# Editing a minibinder against a LysR family regulator

The target is a LysR family transcriptional regulator from Gammaproteobacteria, possibly a single domain of it.

Target sequence: MSAARRTRPVDLSAWGDEPPRWIRLLAAEVEASNRTEAGKRIGMSRSAVSLALANRYPSPSTGGIEQRVIDALDGRECPAQGKRISAEACHEFRHRPAPTHNPMAMRAWRICQGCPHNPQGGDQ

Starting binder, 70 residues: QNFHVFSDAEYKEQRALLKARIKRLLAENPDDEGEPSEKNINDHTDQVMKEIVAALRKRMRELAALGIIQ

In silico complex, binder last:
Amino acid sequence: MSAARRTRPVDLSAWGDEPPRWIRLLAAEVEASNRTEAGKRIGMSRSAVSLALANRYPSPSTGGIEQRVIDALDGRECPAQGKRISAEACHEFRHRPAPTHNPMAMRAWRICQGCPHNPQGGDQ
Amino acid sequence: QNFHVFSDAEYKEQRALLKARIKRLLAENPDDEGEPSEKNINDHTDQVMKEIVAALRKRMRELAALGIIQ
Repeated sequence: MSAARRTRPVDLSAWGDEPPRWIRLLAAEVEASNRTEAGKRIGMSRSAVSLALANRYPSPSTGGIEQRVIDALDGRECPAQGKRISAEACHEFRHRPAPTHNPMAMRAWRICQGCPHNPQGGDQ
Repeated sequence: QNFHVFSDAEYKEQRALLKARIKRLLAENPDDEGEPSEKNINDHTDQVMKEIVAALRKRMRELAALGIIQ
């Protein structure tokens, strides 16, 4: 009988009830590995990962580390664009209006409307 | 425009203060993976110094656009 997989959740209470998505992604990577390996994956030091999770990253802005987390840990294959894109790029693309005056763009838009990553598509 | 943010002496002073702050924050927020190496702390310090300089340059550009500085 195999042992149940132990999880050691990262404590995100310093971020309150709704930690930002990039923090949740970073925590999941740390839980799947460790702070050193998560840091290597996003190109940041282990201490930067530790302080980011503690909500004590000592910088005027977390935008840089946030973008590194998103770039490394958040992505999906986009069949409309034929490449891997960020979640933000996907959100922007799927909310564009139908580009009815451009047949190639309209084809891509239609592919996006049927995509598993577009929960609002297909209802029409 | 790129604004000059710190002289060499000012940069060294600010970096030393930041490194001390990072060490203090790590001591106040220990994790179960042990203590970071000195190299790790230096790399973290240098990463944040770049972010501080970039933020200050951005602020200087905003003030210049408002006519408060040159």

The binder's two helices meet a target surface running from Met44 to Pro60, including Leu51, Tyr57 and Pro58. The acidic loop between those helices faces the target's Arg8, Arg35 and Arg46. All structures and outcomes here are predictions, with no binding measurements behind them. Every edit is to the binder, and each candidate is built on the running best and compared with it.

## Helix 2 and the acidic loop

Glu51→Pro is inferior by the score. In helix 2, the glutamate hydrogen-bonds to the target's Tyr57 and Ser59, whereas proline only grazes target Ser59 and Pro60. Binder Leu18 and Ala55 also lose their contacts. The missing bonds probably matter, and proline may strain the helix.

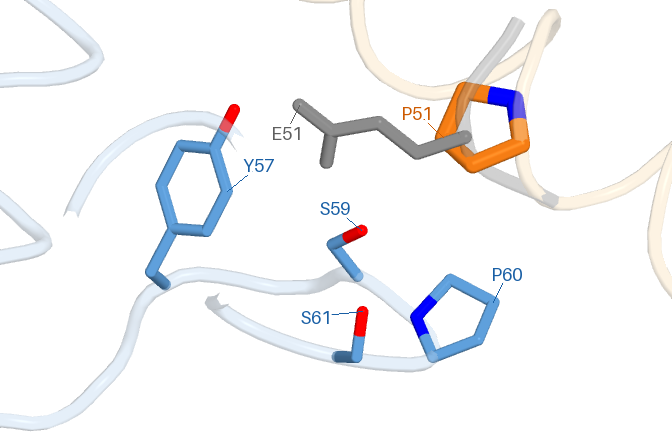
Glu51→Pro near target Tyr57, Ser59 and Pro60, with the old side chain gray, the new one orange and target residues blue. Only one of the repeated predictions is pictured each time, with dashes for its possible hydrogen bonds; the text goes by what most predictions agree on, which may be fewer bonds.

Asp32→Glu + Glu33→Gln + Glu51→Gln is expected to be a much weaker binder. In the loop, Glu32 keeps the salt bridge to target Arg35 but not to Arg8, and neutral Gln33 cannot form one. Gln51 preserves the glutamate's hydrogen bonds, while binder Asn40 loses its bonds to target Ser47. Reduced charge pairing is a plausible cause, though no edit is isolated.

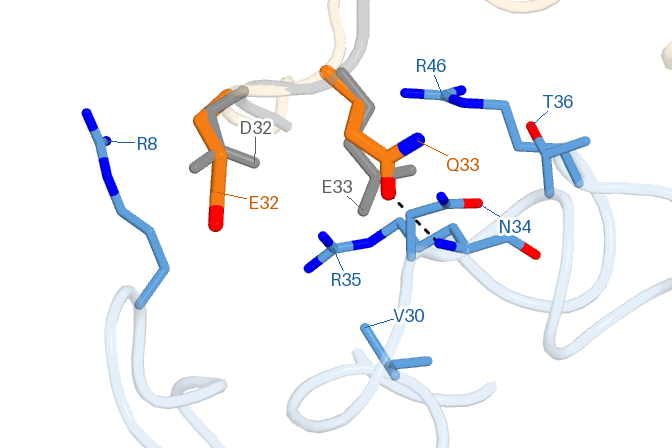
Asp32→Glu and Glu33→Gln near target Arg8, Arg35 and Arg46.

With Glu51→Met, the score is far inferior. Methionine lies against the target's Tyr57, Gly64 and Ile65 but gives up the hydrogen bonds to Tyr57 and Ser59. Nonpolar contact seems a poor substitute for bonding to these hydroxyl-bearing residues.

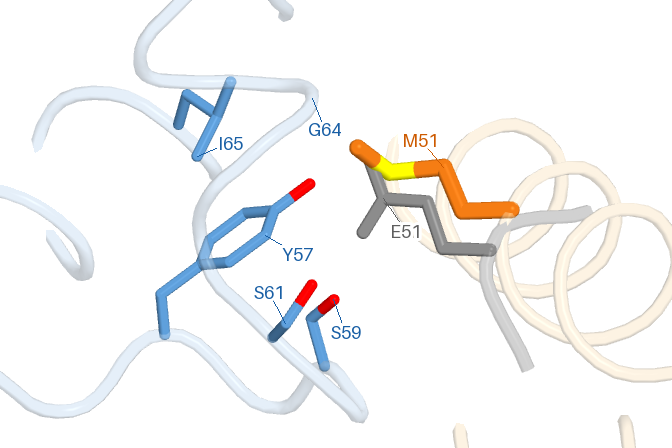
Glu51→Met among target Tyr57, Ser59, Gly64 and Ile65.

Leu25→Val + Asn29→Thr + Glu33→Gln gives a weaker predicted binder. The shorter valine in helix 1 no longer reaches target Pro58. In the loop, Thr29 trades contact with target Ala54 for Leu51 and a hydrogen bond to Arg56. Gln33 bonds to target Thr36 but forfeits the Arg35 salt bridge. The new bonds apparently fail to offset the losses.

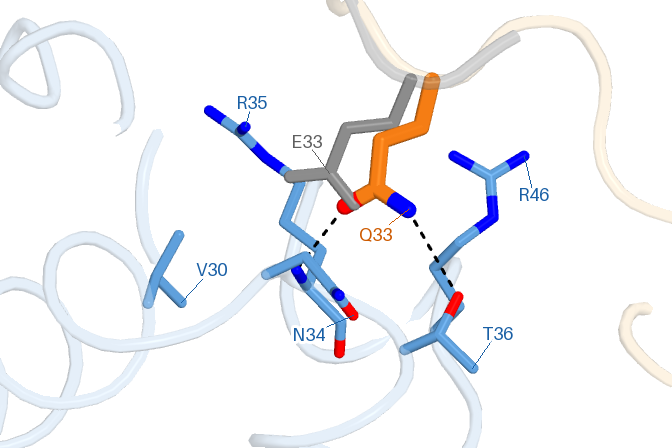
Glu33→Gln beside target Asn34, Arg35, Thr36 and Arg46.

## Helix 1 and the middle of helix 2

Asp8→Pro is superior by the score and becomes the running best. Neither residue, early in helix 1, touches the target steadily, and binder Asn40 even loses a hydrogen bond to target Ser47. The contacts do not explain the gain, although proline often suits the start of a helix.

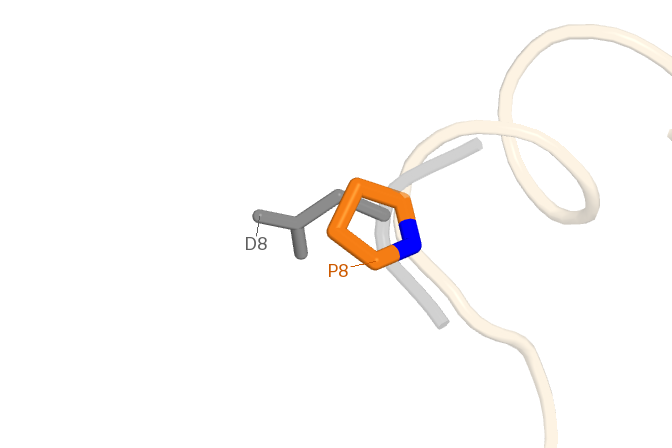
Asp8→Pro, with no target residue near enough to draw.

Val48→Gln is expected to weaken binding. The helix 2 valine rests against target Tyr57 and Ser59. Glutamine keeps Tyr57 and bonds to the backbone of target Pro58, but binder Ile22 loses Pro58, and binder His44 loses target Leu51 and Tyr57. A longer, polar side chain may disturb the fit of its neighbors.

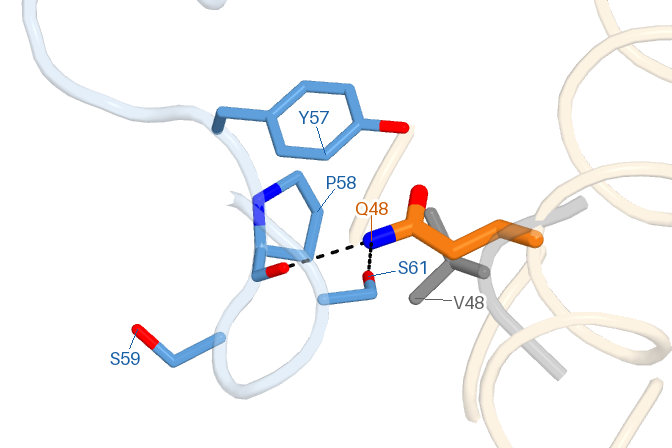
Val48→Gln near target Tyr57, Pro58 and Ser59.

His44→Ala yields a stronger predicted binder and is carried forward. The helix 2 histidine hydrogen-bonds to target Ser47 and the Ala48 backbone and reaches Leu51, Tyr57 and Pro58, while alanine touches only Ser47 and Ala48. Binder Ile22 now meets target Leu51, and Val48 meets Pro58, although Leu25 and Pro36 lose contacts. Removing the ring may let the helices settle more comfortably.

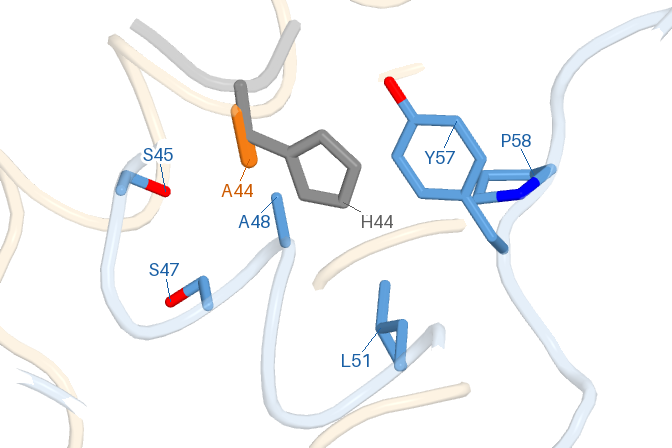
His44→Ala near target Ser47, Ala48, Leu51 and Tyr57.

## Around target Arg35, Arg46 and Ser47

Glu33→Lys + Asn40→Arg + Ala44→Thr is far inferior by the score. Lys33 has no stable contact where glutamate paired with target Arg35. In helix 2, Arg40 brings positive charge close to target Arg46, and Thr44 bonds to target Ser45 but leaves Ser47. Repulsion by the arginines is a likely contributor, though the edits cannot be separated.

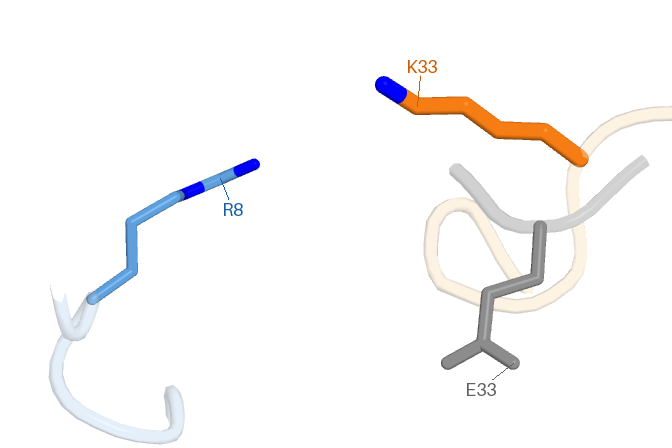
Glu33→Lys with target Arg8, the old binder laid onto the new pose.

Glu35→Pro leaves the score essentially unchanged, and the running best stays. Both residues bond to target Arg46 through the loop backbone, so the side chain seems to matter little.

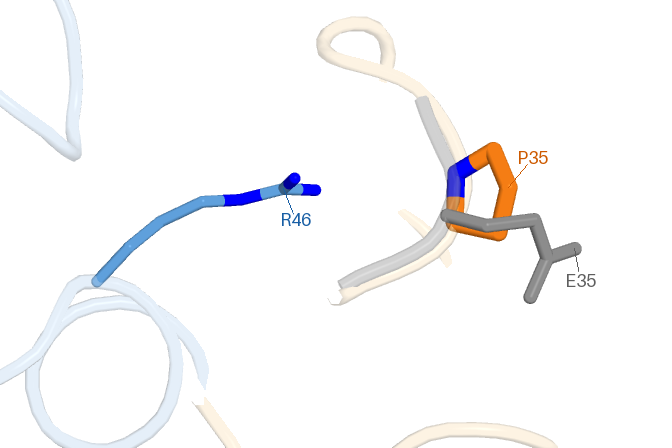
Glu35→Pro beside target Arg46.

Asp31→Trp + Asp32→Asn + Glu51→Gln is expected to bind far more weakly. Trp31 touches target Ser50, but the aspartate's hydrogen bond to it and salt bridges to Arg35 and Arg46 disappear. Asn32 only brushes Arg35, its former salt-bridge partner. Gln51 keeps the bond to target Tyr57 but loses Ser59. The lost acidic groups probably account for much of the decline.

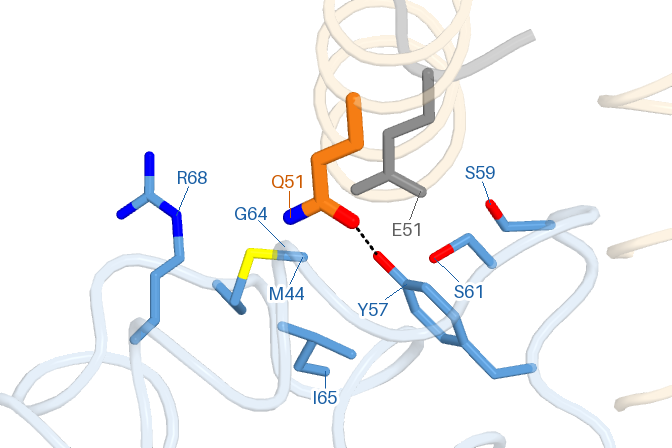
Glu51→Gln near target Tyr57, Ser59 and Gly64.

For Leu26→Phe, the score is inferior. The ring in helix 1 retains leucine's contacts with target Ser47 and Leu51 and adds Ser50. However, binder Ile22 loses target Leu51, and binder Asp31 loses its Arg35 salt bridge. The extra bulk may displace these neighbors.

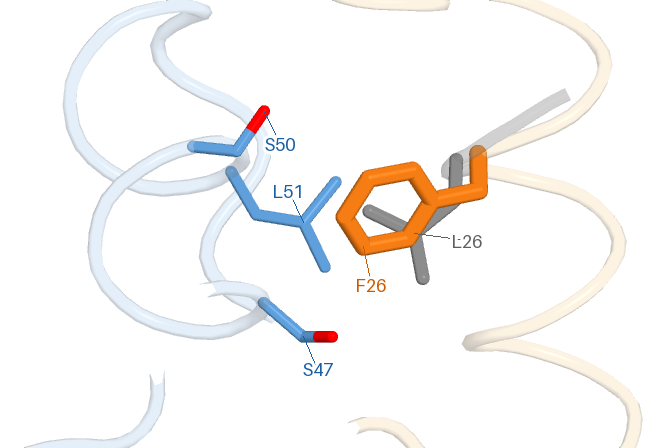
Leu26→Phe against target Ser47, Ser50 and Leu51.

Glu33→Phe + Asn40→Asp + Val48→Ala produces a much weaker predicted binder. Phe33 lies against target Arg46 and abandons Asn34 and Arg35. Asp40 adds hydrogen bonds to target Arg46 and Ser47, while the smaller Ala48 holds target Tyr57 but loses Pro58 and Ser59. The losses at binder positions 33 and 48 may outweigh the added bonds.

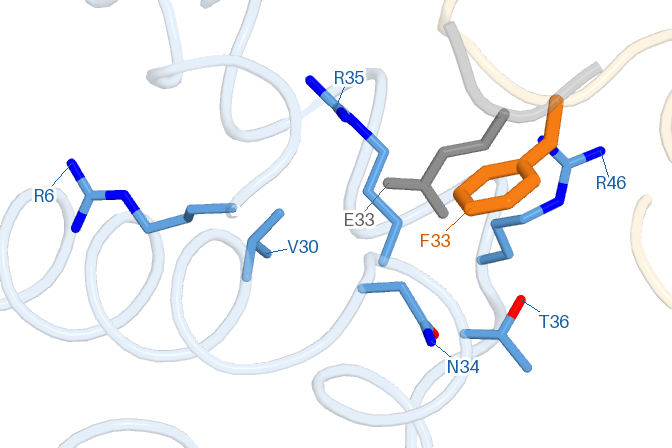
Glu33→Phe near target Asn34, Arg35 and Arg46.

## The N-terminus, helices and connecting loop

Asn2→His scores about level with the running best and is not kept. Neither residue makes lasting contact with the target from this N-terminal position.

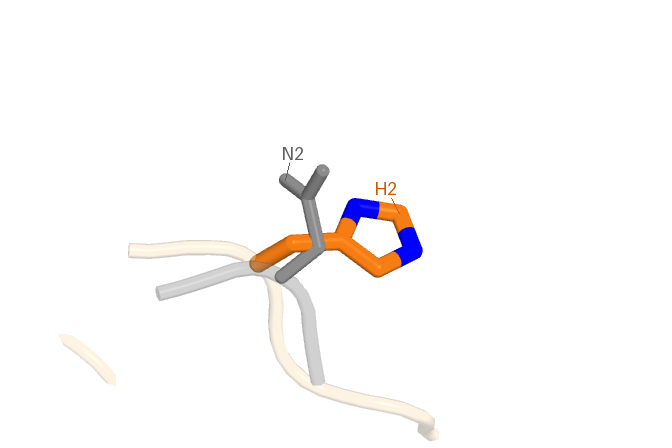
Asn2→His, with no target residue in drawing range.

Val5→Pro + Asn40→Ser + Lys58→Arg is superior by the score, and all three edits enter the running best. Ser40 keeps asparagine's backbone bond to target Ser45 and adds hydrogen bonds to the side chain and backbone of Ser47. Binder Asp32 loses its salt bridge to target Arg35. Positions 5, near the N-terminus, and 58, in helix 2, make no steady target contact before or after. Serine's compact fit may help, but it cannot be credited alone, and Asp40 bonded similarly in a much poorer candidate.

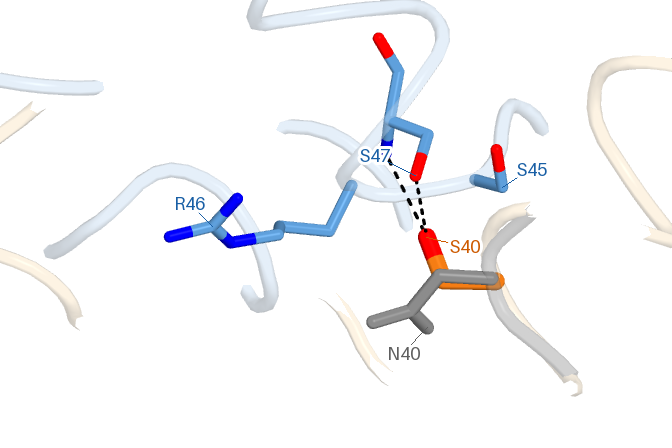
Asn40→Ser beside target Ser45, Arg46 and Ser47.

Leu26→Lys + Glu28→Arg + Glu33→Gly is expected to be a far weaker binder. Previously, Leu26 touched target Ser47 and Leu51, Glu28 in helix 1 paired with Arg56, and Glu33 paired with Arg35. None of the replacements holds a contact, and the binder sits differently. Removing acids and adding bases plausibly suits this arginine-rich surface poorly.

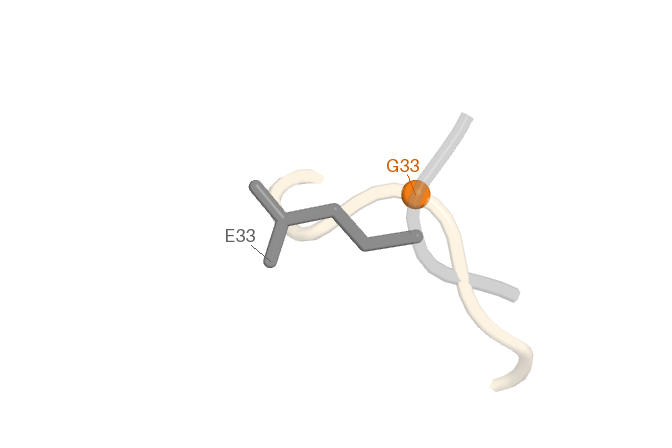
Glu33→Gly, the old binder laid onto the new pose, with no target residue close enough to draw.

Pro36→Asp makes no appreciable difference to the score and is not adopted. Where the loop proline simply touches target Arg46, aspartate adds a salt bridge to it and a hydrogen bond to Ser47. Binder Glu33 also pairs with Arg46, but it and Gly34 lose their backbone bonds to that arginine. The gains and losses may cancel.

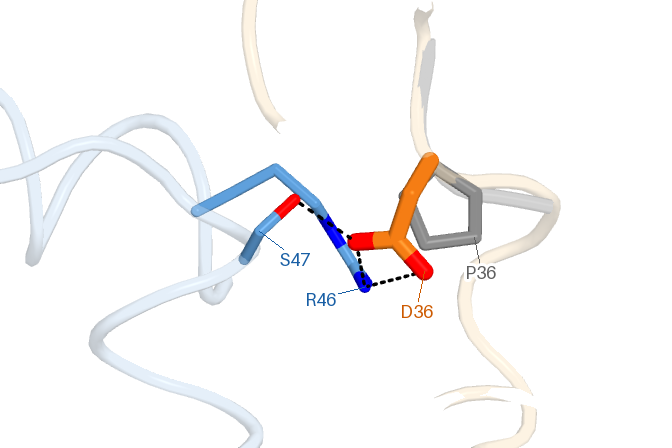
Pro36→Asp beside target Arg46 and Ser47.

## The final design and the target's preferences

The overall best carries Val5→Pro + Asp8→Pro + Asn40→Ser + His44→Ala + Lys58→Arg. It is far superior to the start by the score, and its interface is predicted with confidence.

Final binder: QNFHPFSPAEYKEQRALLKARIKRLLAENPDDEGEPSEKSINDATDQVMKEIVAALRRRMRELAALGIIQ

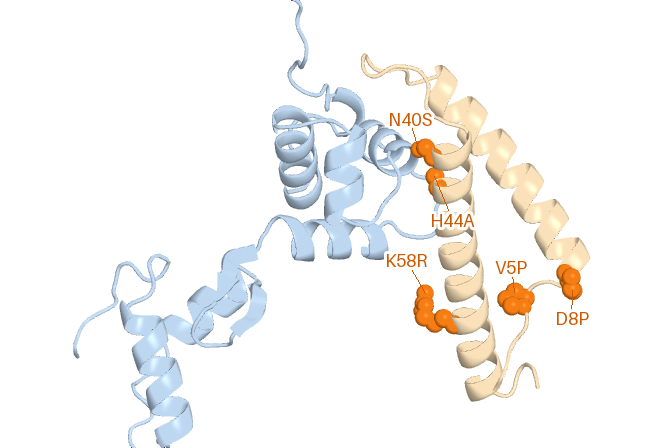
The final complex, with the target pale blue, the binder pale orange and side chains that differ from the start as orange spheres.

The predictions favor acidic binder residues facing the target's arginines: Asp31 at Arg35 and Arg46, Glu33 at Arg35, and Glu28 at Arg56. The evidence is indirect, since these positions change only alongside other edits, and an extra acid at position 36 brings no gain. They also favor binder Glu51 hydrogen-bonding to target Tyr57 and Ser59.

Nonpolar binder residues carry much of the remaining interface. Leu18, Ile22, Leu25, Leu26 and Val48 cover the patch around target Leu51, Tyr57 and Pro58, while Ile52 and Ala55 meet Pro60. Near target Ser47, the predictions favor a small residue, alanine, at binder position 44 and are compatible with serine at 40. Away from the interface, they favor proline at 8.

The predictions argue against an aromatic ring at binder position 26, glutamine at 48, proline or methionine at 51 and, less directly, positive charge near the target's arginines.